Side-chain swaps in a minibinder against a DinB family protein

Target, a DinB family protein from Bacillales: MNELIFRLSQIIDALPPELEALSETALASRPSPNKWSSKEILGHLCDSAIHNLTRFIHAQMEEAPFSIQKYDQNQWVRLQHYQLAPITDIIPFWIYLNKSILRIISAIPQEKCTTVCILPNGDTVTLQWLVSDYLTQMEHHLQQMAENLKLGGKS

Starting minibinder: DPERRFVVFVLALKLSRKILEAFEKKGGTSFEDLMDVFKDFFDDNDNDDFSEFTFPNLDDDEREILLRHFDRAAAWLSAQLREEEKKR

Predicted complex (target, then binder):
Amino acid sequence: MNELIFRLSQIIDALPPELEALSETALASRPSPNKWSSKEILGHLCDSAIHNLTRFIHAQMEEAPFSIQKYDQNQWVRLQHYQLAPITDIIPFWIYLNKSILRIISAIPQEKCTTVCILPNGDTVTLQWLVSDYLTQMEHHLQQMAENLKLGGKS
Amino acid sequence: DPERRFVVFVLALKLSRKILEAFEKKGGTSFEDLMDVFKDFFDDNDNDDFSEFTFPNLDDDEREILLRHFDRAAAWLSAQLREEEKKR
Repeated sequence: MNELIFRLSQIIDALPPELEALSETALASRPSPNKWSSKEILGHLCDSAIHNLTRFIHAQMEEAPFSIQKYDQNQWVRLQHYQLAPITDIIPFWIYLNKSILRIISAIPQEKCTTVCILPNGDTVTLQWLVSDYLTQMEHHLQQMAENLKLGGKS
Repeated sequence: DPERRFVVFVLALKLSRKILEAFEKKGGTSFEDLMDVFKDFFDDNDNDDFSEFTFPNLDDDEREILLRHFDRAAAWLSAQLREEEKKR
């Protein structure tokens, strides 16, 4: 758990200045009509934080294995209106959601790290695995943003 | 160049994670394990763990970003090792 706490803390500290340096045009550029812009990807990271924050709390509260529900990520990004929102609204939202997650995961008791959760596909995982997967998915989406910005730089 | 800087920043986060992973592969319990990670990173970069971080086209500022995040991960690991020694 300490490694995951370090990695999340590092991203919380380092990501916002890099985003603040980018233009709204670069952030709002979609690589194709069917793909998210970098701004929408950051918005999805906020939605992912909302859902995982609740999962990390519920997994600690439940007596039986906690069942994780799938959500419609595209509908969430659309209904949040991230594409039209100013980046200066989205960055603080991401920061404070992740500061809350950092506080939660830093306080998970050792005996709760092995709490069993059930993924939507029926697989069983631990609470510690869920926290690890949250960071893995965040890094994947940061890579996706980097790829979008390479393409946007050509326009 | 903010877009290129963002790309290099994401690469630096990946490097930071790879340092932590390489330390665990070395055993993850001693300063010798940590020194072996440094040796692999700085010696010709021919180890599979660090092969993707070959940087032929980075300028000095971009290279500094990568080294900064390398250094942050290495410093954090050193602090963890010192804390574990105090508990003995």

The site was mostly helical, running along the target's Asn2 to Ala26 and Glu139 to Gly153. The binder's first helix lay across both stretches, while its third helix met the target's Asn2, Glu3, Phe6 and Gln10. All structures and outcomes here were computed rather than measured, and real binding may differ. Swapped residues always belong to the binder.

1. The model suggested that glutamine in place of Ser16, asparagine in place of Arg17 and phenylalanine in place of Trp76 left affinity higher than before. Arg17 had paired with the target's Glu139 but sat beside its Arg7; neutral Asn17 hydrogen-bonded to both, plausibly relieving repulsion. Gln16 traded a bond to target Gln10 for packing on target Phe6, and Phe76 kept tryptophan's partners. The three were carried forward together as the running best.

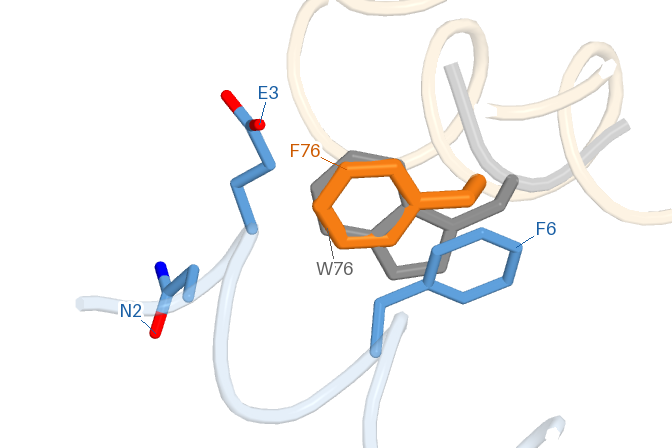
Phenylalanine (new, orange) in place of Trp76 (old, gray), with target Asn2, Glu3 and Phe6 (blue). Only one of the repeated predictions is pictured each time, with dashes for its possible hydrogen bonds; the description keeps to bonds found in a majority of the models.

2. Phenylalanine in place of Leu13, valine in place of Thr54 and glutamate in place of Gln80 weakened predicted binding. Phe13 still met target Ile11, and the other positions hardly reached the target. The binder's Glu52 lost its salt bridge to target Lys150, but the contacts offered no clear explanation.

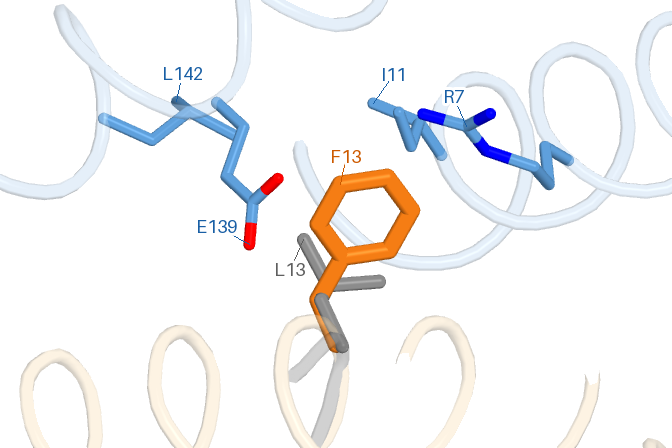
Phenylalanine in place of Leu13, with target Arg7, Ile11, Glu139 and Leu142.

3. With isoleucine in place of Leu13, aspartate in place of Glu52 and leucine in place of Phe76, predicted binding went down. Asp52 kept the salt bridge, but Ile13 shifted from target Ile11 to Glu139. Leu76 reached only target Phe6, giving up Asn2 and Glu3, which suggested that a broad ring covered this patch better.

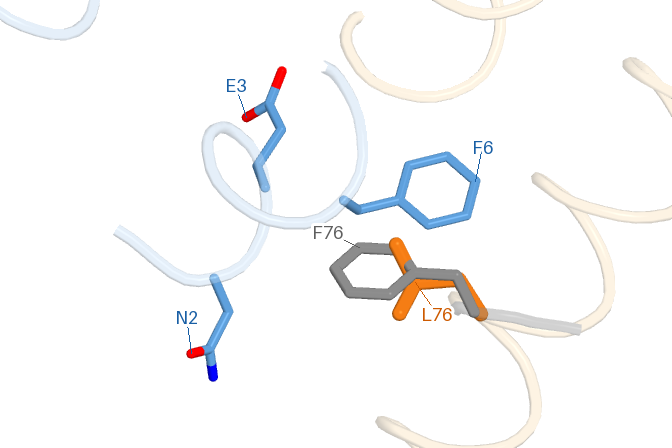
Leucine in place of Phe76, with target Asn2, Glu3 and Phe6.

4. The binder was altered by valine in place of Phe9, arginine in place of Glu52 and tyrosine in place of Phe76. Its modelled grip stayed about as it was, and the running best stood. Tyr76 preserved the ring's packing and hydrogen-bonded to the backbone of target Glu3. Val9 lost target Leu15 and Arg52 lost the salt bridge, so these losses were either minor or offset.

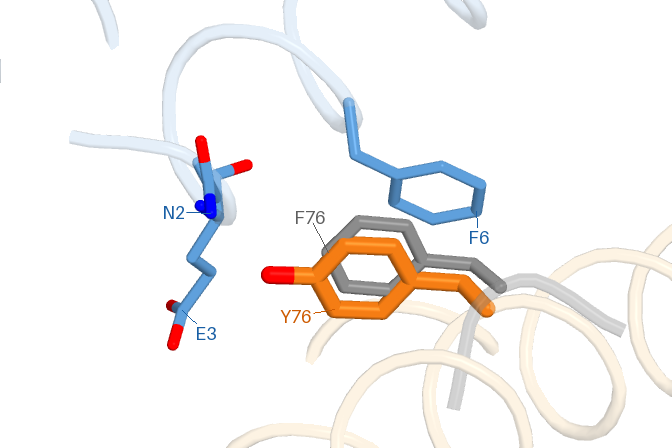
Tyrosine in place of Phe76, with target Asn2, Glu3 and Phe6.

5. The form with leucine in place of Phe6, serine in place of Asn17 and leucine in place of Phe50 was predicted to perform worse than the running best. The binder's Phe6 had filled a largely hydrophobic pocket between the target's two stretches; leucine kept Leu19, Met145 and Leu149 there but lost Leu15, Glu18, Leu22 and Ala146. Ser17 dropped asparagine's hydrogen bonds, and Leu50 only grazed the target. Any of these could have mattered.

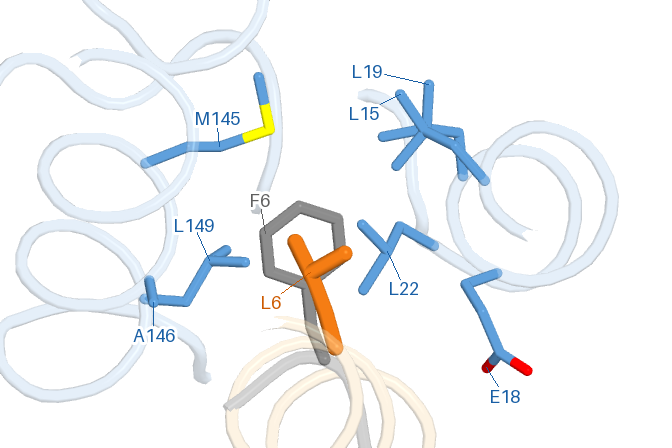
Leucine in place of Phe6, with target Leu15, Leu19, Leu22, Met145 and Leu149.

6. Tyrosine in place of Phe6, tyrosine in place of Arg72 and isoleucine in place of Phe76 left modelled affinity far lower. Tyr6 bonded to the backbone of target Leu142 but lost Leu15 and Glu18, perhaps because its hydroxyl fitted the greasy pocket poorly. Tyr72 gave up a hydrogen bond to target Gln10, and Ile76 missed target Asn2.

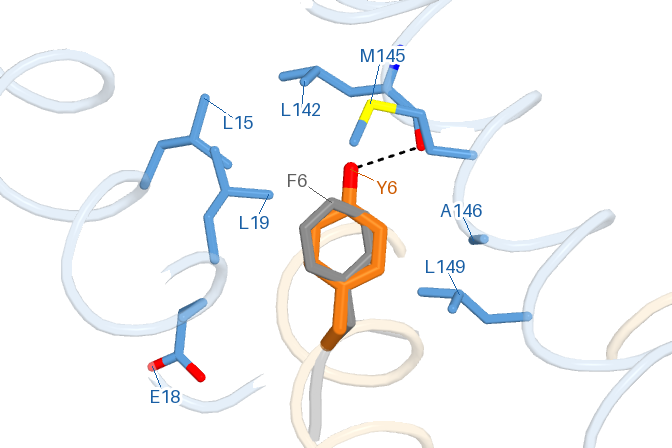
Tyrosine in place of Phe6, with target Leu15, Leu19, Leu142, Met145 and Leu149.

7. Glutamate in place of Asp49, tyrosine in place of Phe50 and aspartate in place of Glu52 had little effect on predicted binding and were not kept. Glu49 behaved like aspartate, Tyr50 merely brushed the target, and Asp52 lost hold of target Lys150. These loop contacts therefore seemed to contribute little.

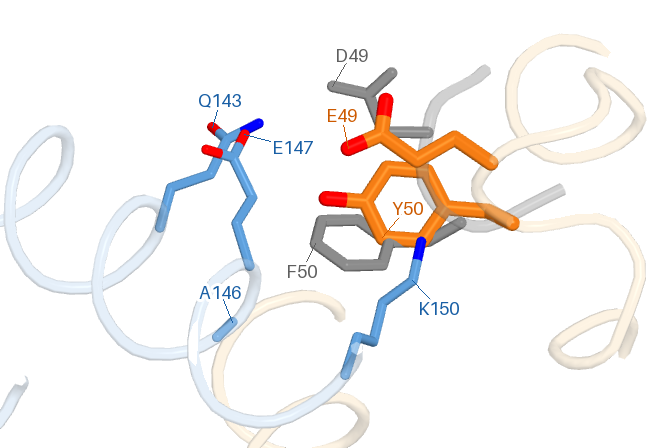
Tyrosine in place of Phe50 and glutamate in place of Asp49, with target Gln143, Glu147 and Lys150.

8. With glutamine in place of Glu3, arginine in place of Ala73 and aspartate in place of Phe76, predicted binding fell sharply. Gln3 added contacts with target Ala26 and Gly153, and Arg73 paired with target Glu3. Asp76, however, retained only target Phe6, and putting a charge against that ring may have outweighed the gains.

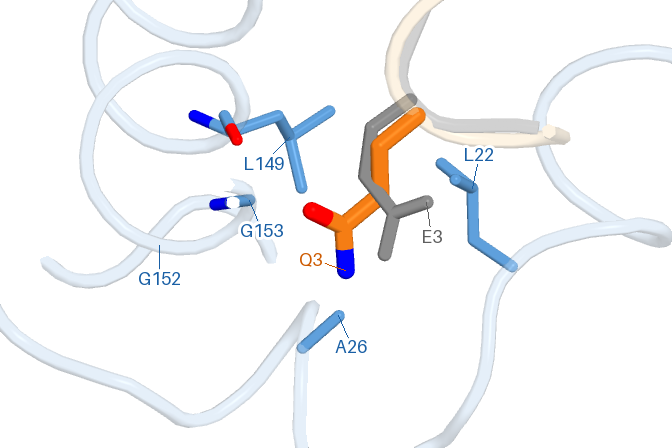
Glutamine in place of Glu3, with target Leu22, Ala26, Leu149 and Gly153.

9. The binder took isoleucine in place of Glu3, alanine in place of Arg5 and tryptophan in place of Arg72. Its modelled grip was greatly loosened. Ala5 could not keep arginine's salt bridge to target Glu18, Ile3 lost target Leu22, and Trp72 left target Gln10 for Phe6. The added hydrophobic surface apparently did not repay the lost polar pairings.

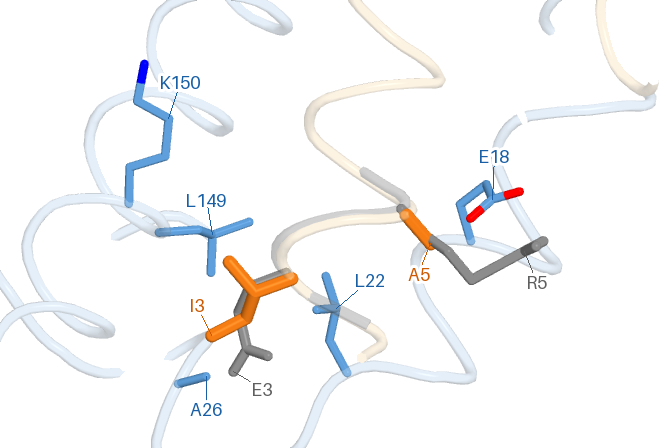
Isoleucine in place of Glu3 and alanine in place of Arg5, with target Glu18, Leu22 and Leu149.

10. The form with leucine in place of Pro2, threonine in place of Phe50 and valine in place of Phe76 performed far worse in the model than the running best. Leu2 lost target Leu22, Thr50 made no lasting contact, and Val76 touched only target Phe6. Packing had thus thinned at both ends of the site, a likely contributor.

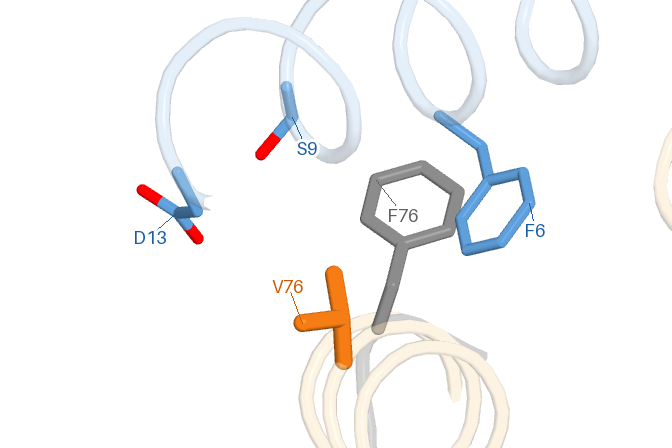
Valine in place of Phe76, the old binder overlaid on the new pose, with target Phe6, Ser9 and Asp13.

11. The model suggested that methionine in place of Lys14, asparagine in place of Glu52 and glutamate in place of Gln80 lowered affinity. Met14 rested against target Gln143 without lysine's hydrogen bond. Asn52 lost the salt bridge and the binder's Phe50 shed most of its packing, though similar loop losses had been tolerated in round 7.

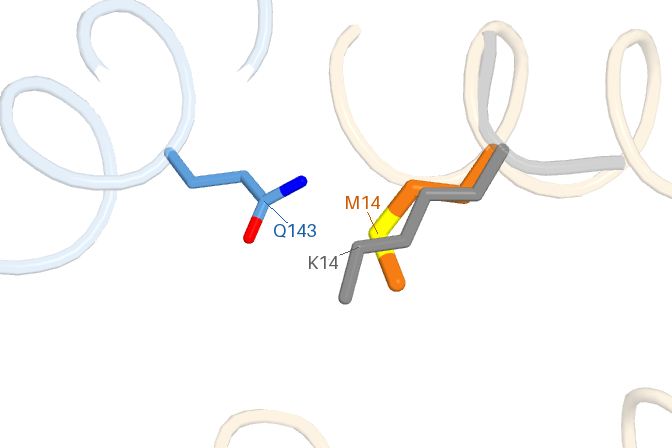
Methionine in place of Lys14, with target Gln143.

12. Aspartate in place of Asn17, glutamate in place of Leu20 and lysine in place of Arg72 greatly weakened predicted binding. Both new acids formed salt bridges with target Arg7, but Asp17 also faced the like charge of target Glu139, and Glu20 abandoned leucine's packing on target Glu3, Phe6 and Arg7. Lys72 lost the bond to target Gln10. The new charge pairs seemed poor compensation.

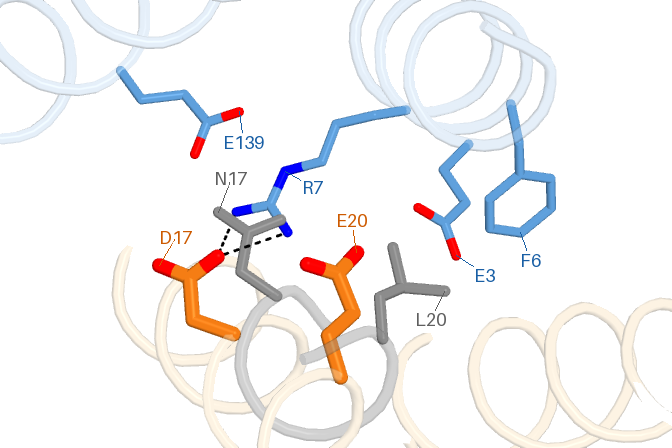
Glutamate in place of Leu20 and aspartate in place of Asn17, with target Glu3, Phe6, Arg7 and Glu139.

13. With serine in place of Glu3, alanine in place of Phe6 and serine in place of Gln80, predicted binding dropped steeply. Ala6 only skimmed target Ala146 and Leu149, leaving the hydrophobic pocket nearly empty, probably the main cost. Ser3 also lost target Leu22, and Ser80 fell short of target Asn2.

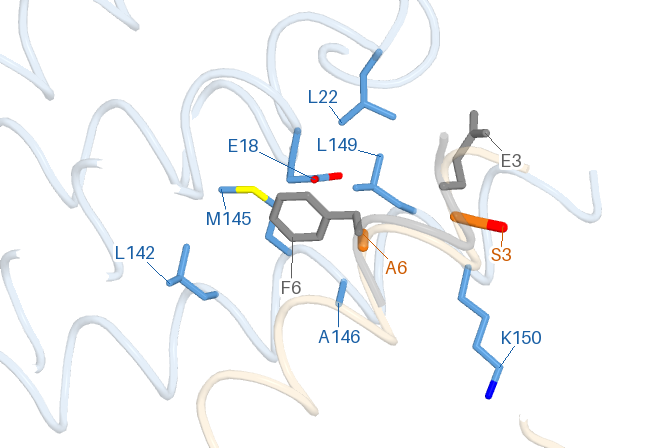
Alanine in place of Phe6 and serine in place of Glu3, with target Leu22, Met145, Ala146 and Leu149.

14. The binder received asparagine in place of Arg5, tyrosine in place of Gln16 and glutamate in place of Ala73. Its predicted grip became much looser. Asn5 lost the salt bridge to target Glu18. Tyr16 and Glu73 both moved from target Phe6 to Gln10, and the binder's Leu20 also left that ring, hinting that the bulkier side chains had displaced this end of the interface.

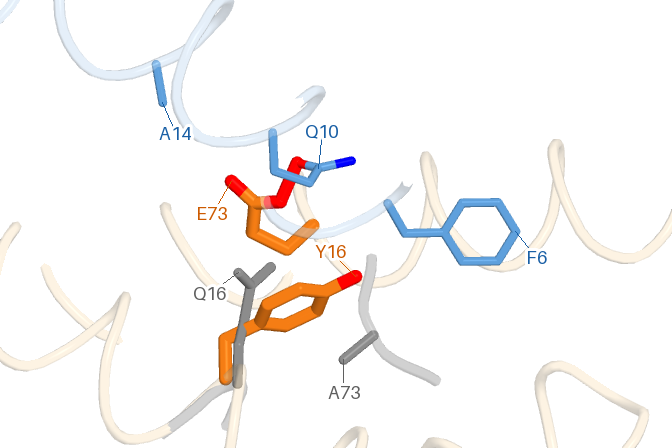
Tyrosine in place of Gln16 and glutamate in place of Ala73, with target Phe6, Gln10 and Ala14.

15. The form with phenylalanine in place of Arg5, alanine in place of Gln16 and arginine in place of Ala73 was predicted to do far worse than the running best. Phe5 could not pair with target Glu18, and Ala16 lost contact altogether. Arg73 bridged to target Glu3 but pressed against the positive target Arg7, possibly cancelling the benefit.

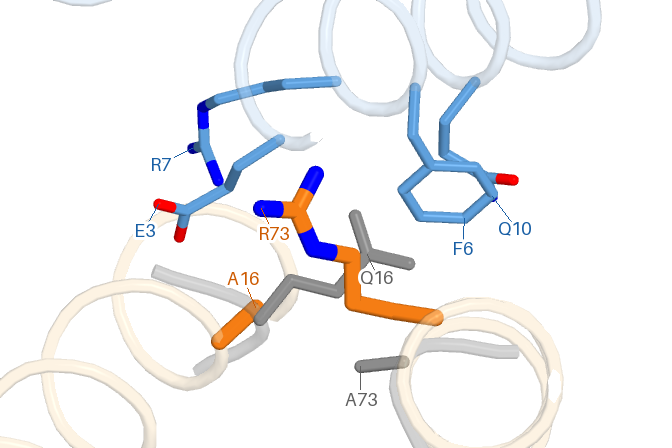
Arginine in place of Ala73 and alanine in place of Gln16, with target Glu3, Phe6, Arg7 and Gln10.

16. Asparagine in place of Arg5, phenylalanine in place of Val7 and tyrosine in place of Phe9 left computed affinity far lower. Tyr9 kept the old ring's partners, while Phe7 made only glancing contact with target Ala146. The salt bridge to target Glu18 vanished again, a loss shared by every round that replaced Arg5.

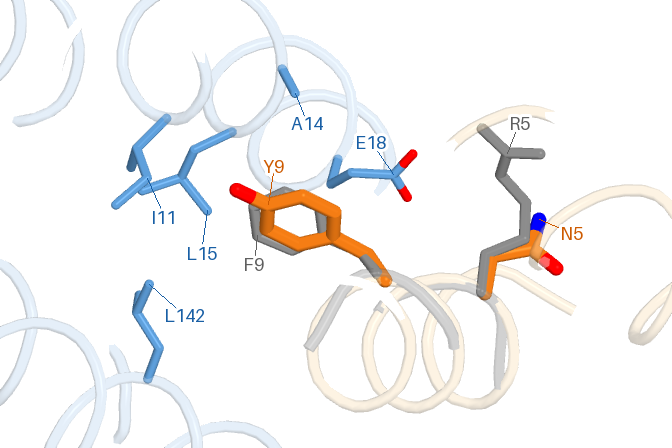
Tyrosine in place of Phe9 and asparagine in place of Arg5, with target Ala14, Leu15 and Glu18.

17. Aspartate in place of Pro2, leucine in place of Glu3 and alanine in place of Leu13 severely weakened predicted binding. The original residues had covered target Ala21, Leu22, Leu149 and Ile11. The model could not place the new binder reliably, so its contacts could not explain the drop.

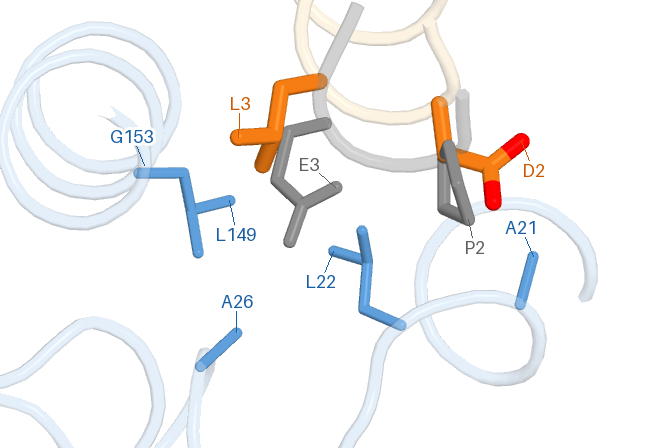
Leucine in place of Glu3 and aspartate in place of Pro2, with target Ala21, Leu22 and Leu149.

18. With methionine in place of Phe9, valine in place of Ile19 and aspartate in place of Phe55, predicted binding went up, and this became the running best. Flexible Met9 kept target Ala14, Leu15 and Glu18, while positions 19 and 55 made no steady contact before or after. The binder's Leu13 and Gln16 now engaged target Gln10, and its Val7 reached target Lys150. The first helix may have seated better, but no single swap could be credited.

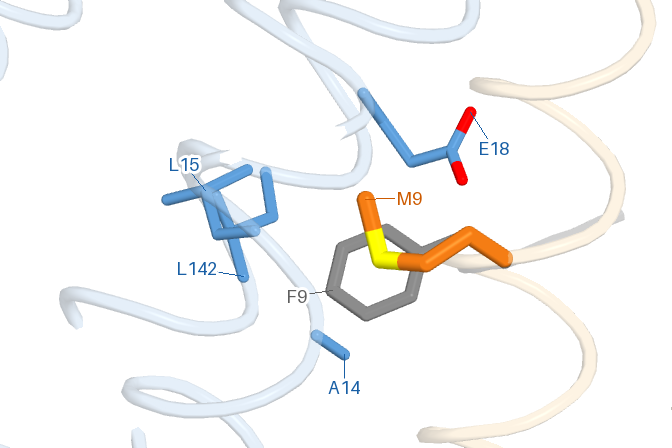
Methionine in place of Phe9, with target Ala14, Leu15, Glu18 and Leu142.

The best design overall combined the swaps of rounds 1 and 18. It was predicted to bind far better than the start, with a confidently modelled interface.

Final minibinder: DPERRFVVMVLALKLQNKVLEAFEKKGGTSFEDLMDVFKDFFDDNDNDDFSEFTDPNLDDDEREILLRHFDRAAAFLSAQLREEEKKR

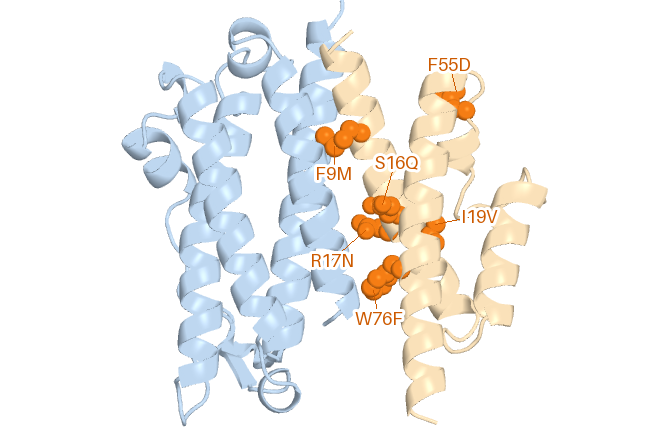
The final complex, target pale blue and binder pale orange, with side chains that differ from the start as orange spheres.

Because swaps came in groups, the preferences at each position were inferences. The predictions favored phenylalanine at binder position 6, filling the pocket around target Leu15, Leu19, Leu22, Met145 and Leu149, and arginine at 5, paired with target Glu18. Along the same helix they favored keeping Pro2 and Glu3 against target Leu22, with hydrophobic Met9, Val10 and Leu13 lining the site. Between the opposite charges of target Arg7 and Glu139, neutral Asn17 appeared to suit best. Around target Phe6, the predictions favored binder Gln16, Leu20, a small Ala73 and phenylalanine or tyrosine at 76.

They disfavored shrinking the ring at binder position 6 or adding a hydroxyl to it, removing Arg5, putting a non-aromatic residue at 76, and placing charges at 20 or 73. The loop contacts from binder positions 49 to 52 looked dispensable, and new salt bridges did not rescue designs that had given up packing.